Variants of a nanobody against an archaeal SCP2 domain-containing protein

The target is an SCP2 domain-containing protein from a Hadesarchaea archaeon, possibly a single domain of it.

Target sequence: MPGVESELFLAGMRSFVNVLLSNVEADPQFQEKTRGKDFSLCNVIRVPPSFREKGIEDAYLRLRLSEGKVEAEVATSLPQADVVLEGDWETWKRVISGQEELSNAVVEGKIQVTQGAEKMDFEIISLVANAMMRSTVPLDVFKLIEPS

Starting nanobody, numbered sequentially: QVQLVESGGGLVQAGGSLRLSCAASGRAFDFLSFGWFRQAPGKEREIVGAIKSNPDDTYYADSVRGRVTISRDYAQNTVYLQMNSLKPEDTAVYYCAAGGFGVVDLDSFESFARYWGQGTQVTVSS

Predicted starting complex, target first:
């Protein structure tokens, strides 16, 4: 059932997650602030109807730190996470590309905290957001999927 | 949408104290970082200090360090600026500003902030 567009979308998401993981692992502030902590964050990317027409489904990007290790994955359904941030594709594109700050998108309700608001670690989430903006996955890969 | 309203300004004698309030409307208060700014006549607006959300770490400009305290009341959705040992050079319009969590770089907070109050006048007489 998955078509070429669905496979491209997931490959793009996995490429982004791999770069993000590399960036957080290389960030000394991230290493310092996460020492001894267990925390997990899932970003939910809600795809528009035009993507669903091509067989593309919502993406679930989870970052988990546990026992001094950082892991990241792309899932096809909501995994367990302490904090869940949800937003549409257009908003996440602006955040990932650095055109919009994640924290401001949350304040404005463009990205919603749908689980674990009381568990939010603002320092960790801000460091992850900074790493996302440094993740250089070309948005051009996704233009092959988007309507012109 | 966040709206910010400052209050508590007025005329005070040199050496006195004054407490400014910044009341925030909207449901996003807990996610906001706040900054206090001031602008004296003929001068550029300058940051006085800032407060993060959770933890409520505070940061102060050198020109006011030791004389001001910023605090936050989550129950009242209000941020305060307590000013002590006031000097005539503290005369200015004081502004409350807010942006999302995590930004506490005093040099960049002004450009990061998305919401501004209209200001409250503080006048310190000699």
């Amino acid at each position: 059932m998955p078509g070429v567009e669905s496979e491209l979308f997931l490959a793009g998401m996995r490429s982004f997650v791999n770069v993000l993981l590399s960036n957080v692992e290389a960030d000394p502030q991230f290493q310092e602030k996460t020492r001894g902590k267990d925390f997990s964050l899932c970003n939910v990317i809600r795809v528009p109807p035009s993507f669903r027409e091509k067989g593309i489904e919502d993406a679930y990007l989870r970052l988990r730190l546990s026992e001094g290790k950082v892991e990241a994955e792309v899932a096809t359904s909501l995994p367990q996470a302490d904090v869940v941030l949800e937003g549409d594709w257009e908003t996440w594109k602006r955040v990932i590309s650095g055109q919009e700050e994640l924290s401001n998108a949350v304040v404005e309700g463009k990205i919603q905290v749908t689980q674990g608001a009381e568990k939010m670690d603002f320092e960790i989430i801000s460091l992850v957001a900074n790493a996302m903006m440094r993740s250089t996955v070309p948005l051009d890969v996704f233009k092959l999927i988007e309507p012109s | 949408q966040v709206q910010l309203v400052e209050s508590g300004g007025g005329l005070v004698q040199a050496g006195g104290s004054l407490r400014l309030s910044c009341a925030a409307s909207g449901r996003a208060f807990d996610f906001l970082s706040f900054g206090w700014f001031r602008q004296a006549p003929g001068k550029e607006r300058e940051i006085v200090g800032a407060i993060k959300s959770n933890p409520d770490d505070t940061y102060y400009a050198d020109s006011v360090r030791g004389r001001v305290t910023i605090s936050r009341d989550y129950a009242q959705n209000t941020v305060y600026l307590q000013m002590n040992s006031l000097k005539p050079e503290d005369t200015a319009v004081y502004y409350c500003a807010a942006g999302g969590f995590g930004v506490v770089d005093l040099d960049s907070f002004e450009s990061f902030a998305r919401y501004w109050g209209q200001g409250t006048q503080v006048t310190v007489s000699s």

All structures and binding outcomes here are computed predictions rather than measurements.

The first variant gives the binder's CDR3 proline in place of Gly100, tryptophan in place of Phe101 and lysine in place of Arg114. It outperforms the starting design in silico and becomes the parent sequence. Pro100 rests on the target's helical Ser103, Asn104 and Val107, which glycine hardly reached. Trp101 keeps most of phenylalanine's packing, against the target's Ser103, Val106, Met120 and Phe122, and its indole can donate a hydrogen bond, making one to Ser126. Lys114 hydrogen-bonds to the target's Asn104, where arginine only packed. Any of the three may contribute.

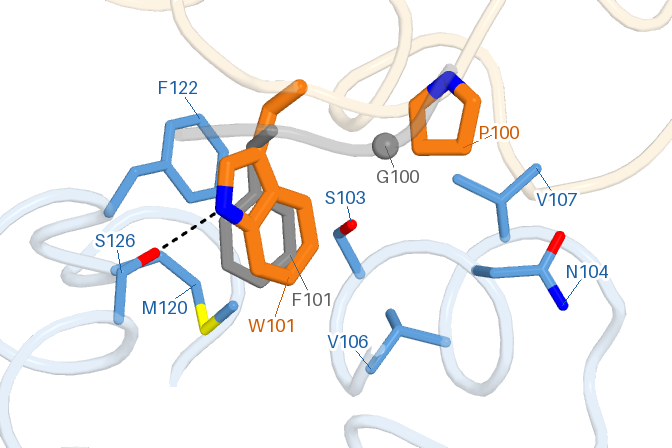
Trp101 and Pro100 (new side chains orange, old gray) with target residues in blue, including Ser103, Val107, Phe122 and Ser126. Here and below, any dashes link polar atoms that lie close in one sampled model; a bond that most other predictions lack is treated as absent in the text.

Arginine in place of Pro100 is predicted to be very harmful. No reliable binding pose is found. Proline sits close against the target helix, which probably leaves too little room for a long, charged side chain.

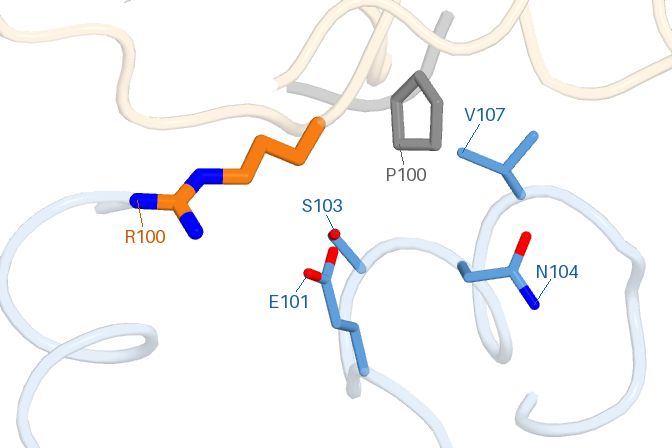
Arginine in place of Pro100, with the target's Glu101, Ser103, Asn104 and Val107.

With threonine in place of Asp30, glycine in place of Lys114 and lysine in place of Tyr115, the binder underperforms in silico. Position 30, in CDR1, stays peripheral. The other two mutations remove the hydrogen bond to the target's Asn104 and the aromatic packing on its Val107, and Pro100 loses both of those partners too. Weaker coverage of this helix is a likely cause, although the binder's Phe112 gains a contact with Val107.

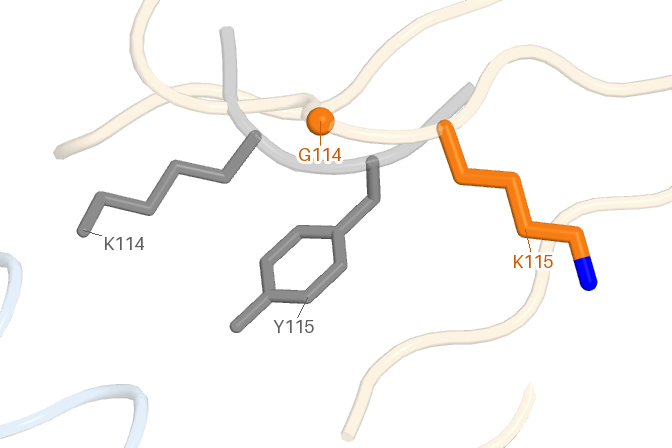
Glycine in place of Lys114 and lysine in place of Tyr115, with the old binder laid onto the new pose.

Proline in place of Asp30 is predicted to be helpful and is carried forward. Both residues only graze the target's Phe122, so contacts do not explain the gain. Proline may stiffen CDR1 next to the binder's Phe31.

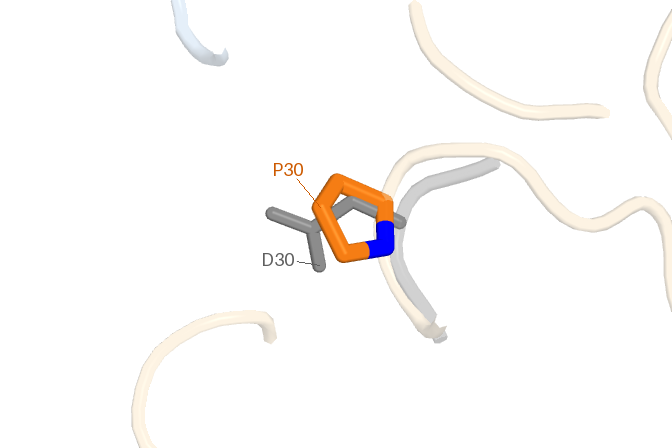
Proline in place of Asp30, with no target residue near enough to draw.

Methionine in place of Leu32, threonine in place of Ser53 and glutamine in place of Trp101 together underperform badly in silico. The complex can no longer be modelled with confidence. Leu32 covered the target's Val107, while Ser53 was marginal. Exchanging the indole for a polar amide on a largely hydrophobic patch is a plausible cause, but it is not tested alone.

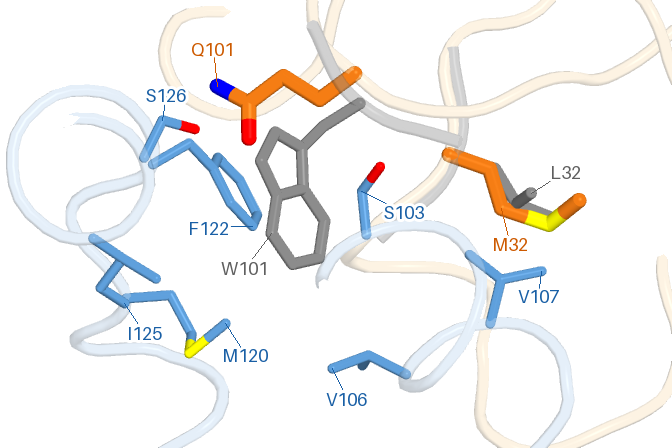
Glutamine in place of Trp101 and methionine in place of Leu32, laid onto the earlier pose near the target's Val106, Val107 and Phe122.

The next variant has glutamate in place of Lys52, serine in place of Asn54 and phenylalanine in place of Trp101, and is predicted to be very harmful. Its placement on the target is uncertain. The two CDR2 residues had little or no target contact, and phenylalanine cannot keep the hydrogen bond to the target's Ser126. However, the starting design docked with Phe101, so that loss is an incomplete explanation.

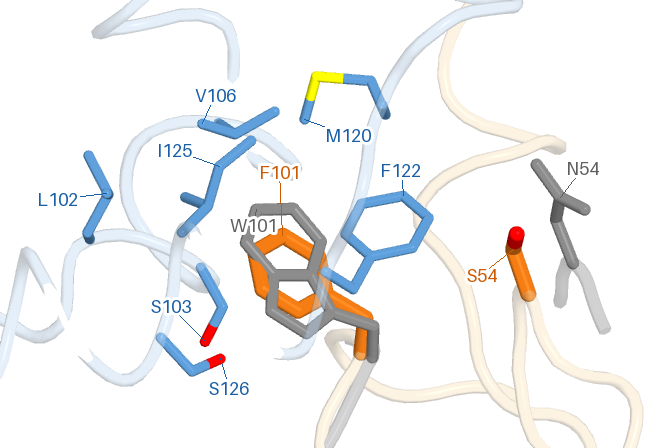
Phenylalanine in place of Trp101 and serine in place of Asn54, with the target's Ser103, Met120, Phe122 and Ser126.

A variant carrying phenylalanine in place of Leu32, aspartate in place of Ser53 and valine in place of Pro100 strongly underperforms in silico. It yields no dependable pose. The mutations change two side chains that lie on the target's Val107 and put a charge near its Phe122, so crowding or an unsatisfied carboxylate could be responsible.

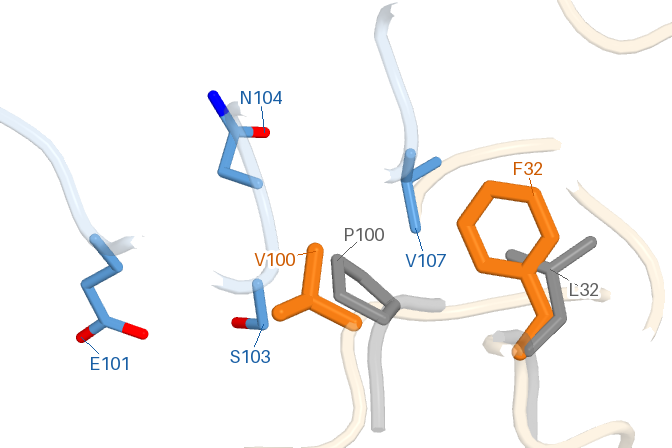
Valine in place of Pro100 and phenylalanine in place of Leu32, laid onto the earlier pose by the target's Ser103, Asn104 and Val107.

Alanine in place of Ser53, isoleucine in place of Val104 and glutamate in place of Phe112 are together predicted to be harmless, with no clear gain. Ala53 settles against the target's Phe122, which serine only brushed. The binder's positions 104 and 112 have no lasting target contact before or after. The parent sequence is unchanged.

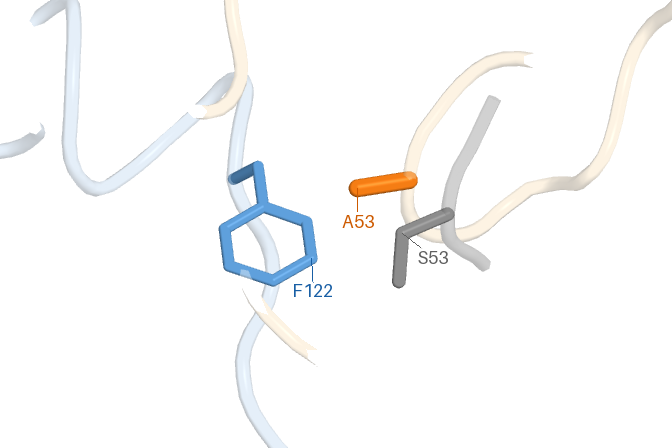
Alanine in place of Ser53, with the target's Phe122.

Tryptophan in place of Asn54 underperforms in silico. Asparagine lightly touched the target's Glu118, Met120 and Phe122, whereas tryptophan packs on Phe122, as the binder's Ser53 now does too. The contacts give no clear reason for the decline, though the large ring may fit this edge poorly.

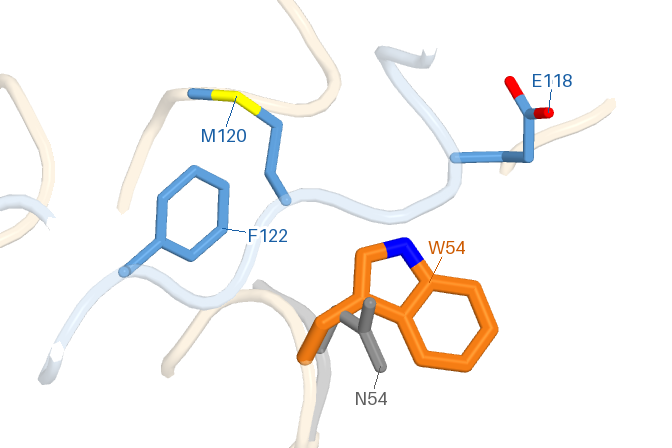
Tryptophan in place of Asn54, with the target's Glu118, Met120 and Phe122.

Combining tryptophan in place of Phe31, methionine in place of Ser53 and valine in place of Trp101 is predicted to be highly harmful. No convincing complex emerges. Phe31 fitted among the target's Val106, Val113, Ala117, Met120 and Phe122, where an indole may be too large. Valine probably cannot span the surface Trp101 covered, and methionine adds bulk near Phe122.

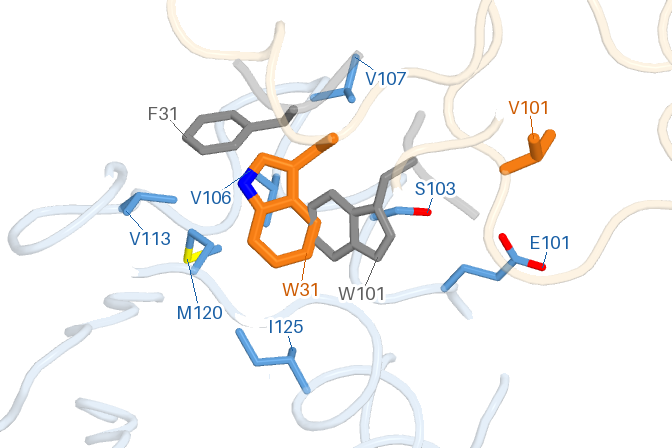
Tryptophan in place of Phe31 and valine in place of Trp101, with the target's Val106, Val107, Val113 and Met120.

With leucine in place of Pro100, phenylalanine in place of Trp101 and histidine in place of Lys114, the variant underperforms severely in silico. The pose is unresolved. All three positions met the target's Ser103 or Asn104, so the cause cannot be assigned, but the result is consistent with limited space at position 100.

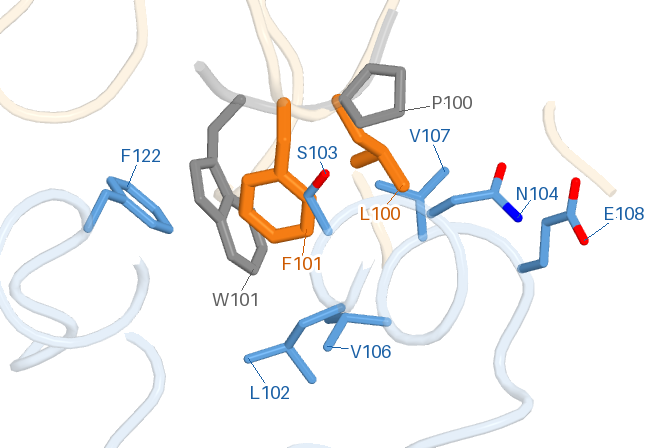
Phenylalanine in place of Trp101 and leucine in place of Pro100, laid onto the earlier pose near the target's Ser103, Asn104, Val107 and Phe122.

Alanine in place of Ser53, arginine in place of Asp57 and isoleucine in place of Val104 outperform the parent sequence in silico and are retained. Ala53 again packs on the target's Phe122. Backbone hydrogen bonds appear between the binder's Asn54 and the target's Phe122, and between Trp101 and the target's Ser103. Ala53 and Ile104 gave no gain alongside Glu112, which suggests that Arg57 or keeping Phe112 matters, although Arg57 makes no steady target contact.

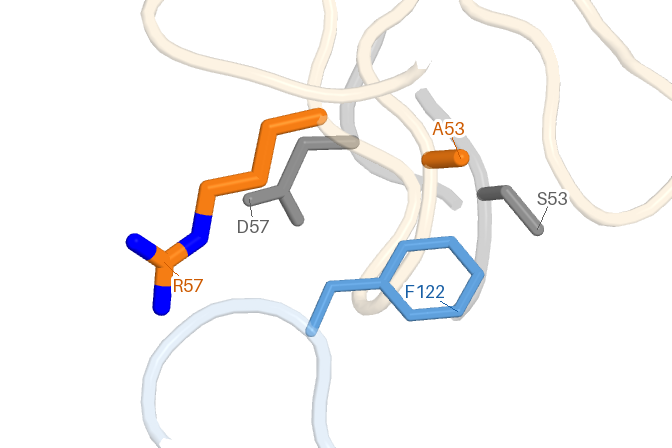
Alanine in place of Ser53 and arginine in place of Asp57, with the target's Phe122.

Lysine in place of Gly99, in CDR3, is predicted to be helpful and joins the parent sequence. Neither residue holds a target contact, and Lys114 loses its hydrogen bond to the target's Asn104 and its salt bridge to Glu108. The benefit may be indirect, perhaps through loop shape.

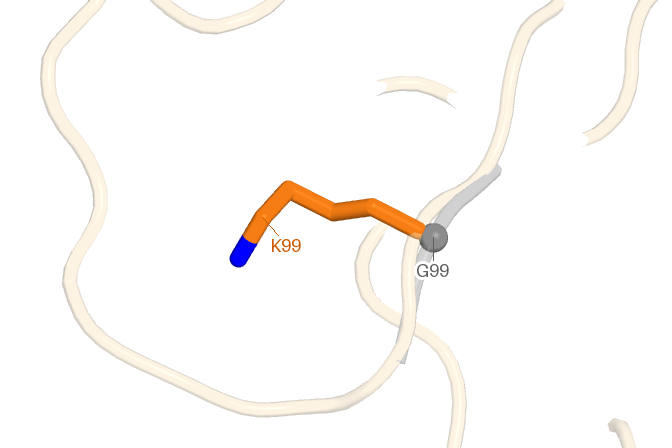
Lysine in place of Gly99, with no target residue near enough to draw.

Asparagine in place of Ala28, tyrosine in place of Phe31 and valine in place of Ala53 are jointly predicted to be harmful. Asn28 adds a hydrogen bond to the backbone of the target's Val107, and Lys52 gains a salt bridge to its Glu123. However, Tyr31 keeps only the target's Phe122, losing Val106 and Val113, which suggests that a hydroxyl suits this nonpolar pocket poorly. Val53 still packs on Phe122, but Asn54 loses its hydrogen bond there.

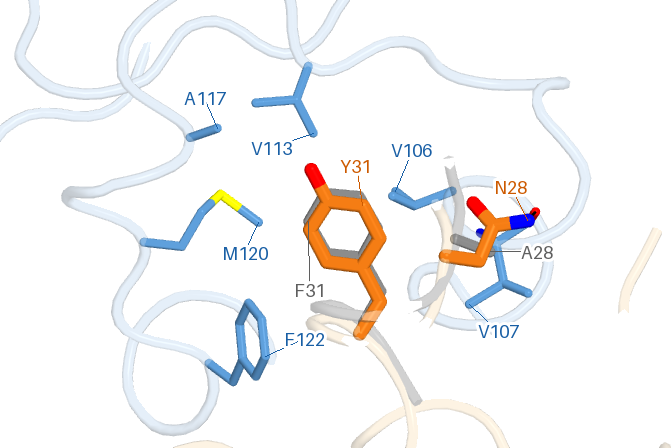
Tyrosine in place of Phe31 and asparagine in place of Ala28, with the target's Val106, Val107, Val113 and Phe122.

A variant with aspartate in place of Lys52, serine in place of Asn54 and glycine in place of Pro55 outperforms in silico and becomes the parent sequence. Ser54 packs on the target's Phe122 without asparagine's hydrogen bonds to the Met120 and Phe122 backbone, while positions 52 and 55 stay off the target. Lys114 regains the target's Asn104, and Tyr115 loses a hydrogen bond to its Glu108. These changes do not readily explain the gain, which may reflect a more accommodating CDR2.

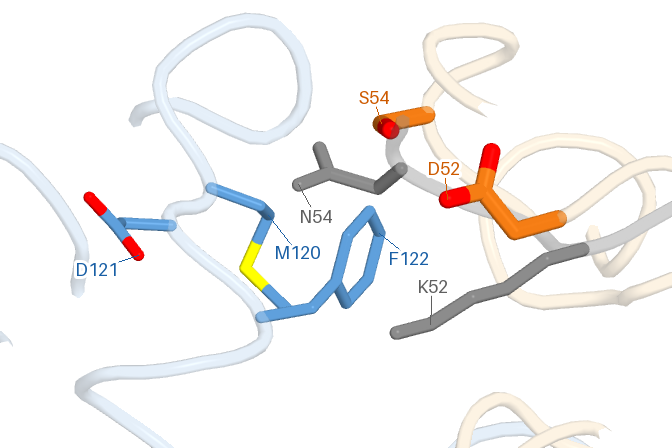
Serine in place of Asn54 and aspartate in place of Lys52, with the target's Met120, Asp121 and Phe122.

Tyrosine in place of Ala53 is predicted to be very harmful. It still packs on the target's Phe122, but Ser54 loses that contact and Phe31 loses the target's Ala117 and Met120. The large ring appears to push its neighbors off the surface.

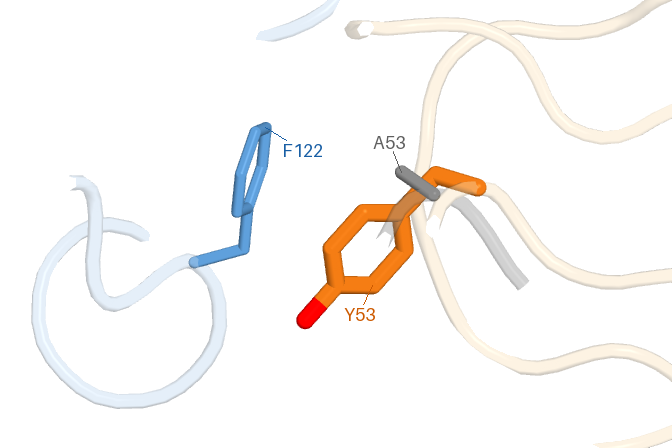
Tyrosine in place of Ala53, with the target's Phe122.

Arginine in place of Pro30, glutamate in place of Phe31 and asparagine in place of Ser54 underperform by a wide margin in silico. Arg30 reaches the target's Ala117 and Glu118, Arg57 pairs with its Glu123 but also nears its like-charged Lys33, and position 54 stays on Phe122. Glu31 retains only Phe122 of phenylalanine's partners, so loss of the hydrophobic anchor is the likeliest cause.

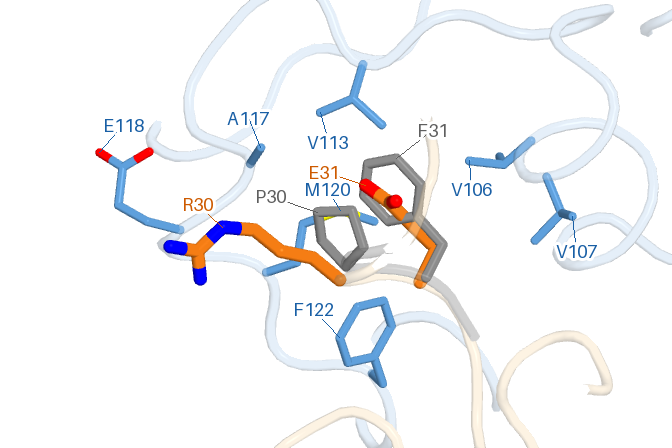
Glutamate in place of Phe31 and arginine in place of Pro30, with the target's Val106, Val113, Ala117, Glu118 and Phe122.

Alanine in place of Pro100 is predicted to be harmless but no better, and is not retained. It packs on the same Ser103, Asn104 and Val107 of the target, although Lys114 loses its hydrogen bond. A compact side chain therefore seems to matter more than the proline ring itself.

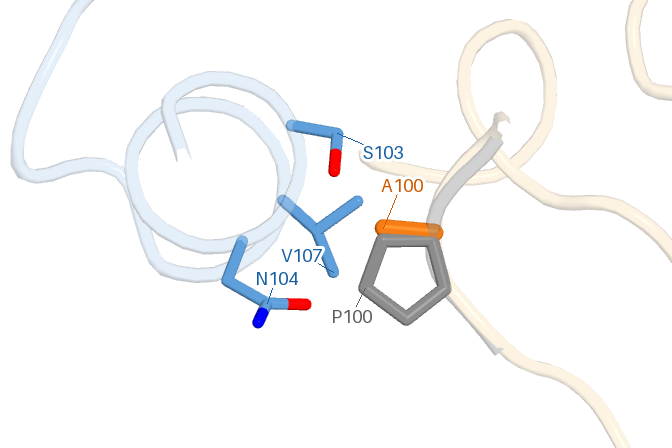
Alanine in place of Pro100, with the target's Ser103, Asn104 and Val107.

The best design is the variant that introduced Asp52, Ser54 and Gly55. It also carries Pro30, Ala53, Arg57, Lys99, Pro100, Trp101, Ile104 and Lys114, has a confidently modelled interface, and far outperforms the starting nanobody in silico.

Final sequence: QVQLVESGGGLVQAGGSLRLSCAASGRAFPFLSFGWFRQAPGKEREIVGAIDASGDRTYYADSVRGRVTISRDYAQNTVYLQMNSLKPEDTAVYYCAAKPWGVIDLDSFESFAKYWGQGTQVTVSS

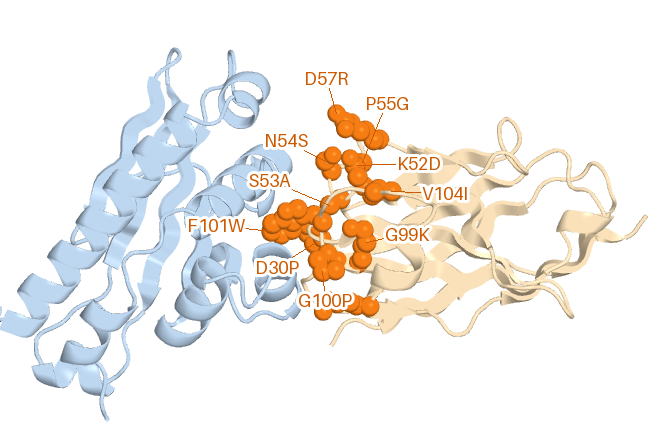
The final complex, with the target pale blue, the binder pale orange and side chains that differ from the start as orange spheres.

The predictions favor aromatic side chains on the target's hydrophobic patch around Val106, Met120 and Phe122. The binder's Phe31 extends to the target's Val113 and Ala117, and Trp101 adds hydrogen bonds to its Ser103 and Ser126. Every variant replacing either residue underperforms, though always alongside other mutations. The binder's Ala28, Leu32 and Tyr115 cover the target's Val107, while Lys114 offers polar contacts to Asn104 and Glu108 that appear less essential.

Where the binder approaches closely, the predictions favor compact residues: proline or alanine at position 100 against the helix, and alanine at 53 and serine at 54 beside the target's Phe122. Proline at 30 and lysine at 99 are also favored despite little or no target contact. They disfavor bulk at positions 53, 54 and 100, and new polar contacts gained at the expense of Phe31's packing.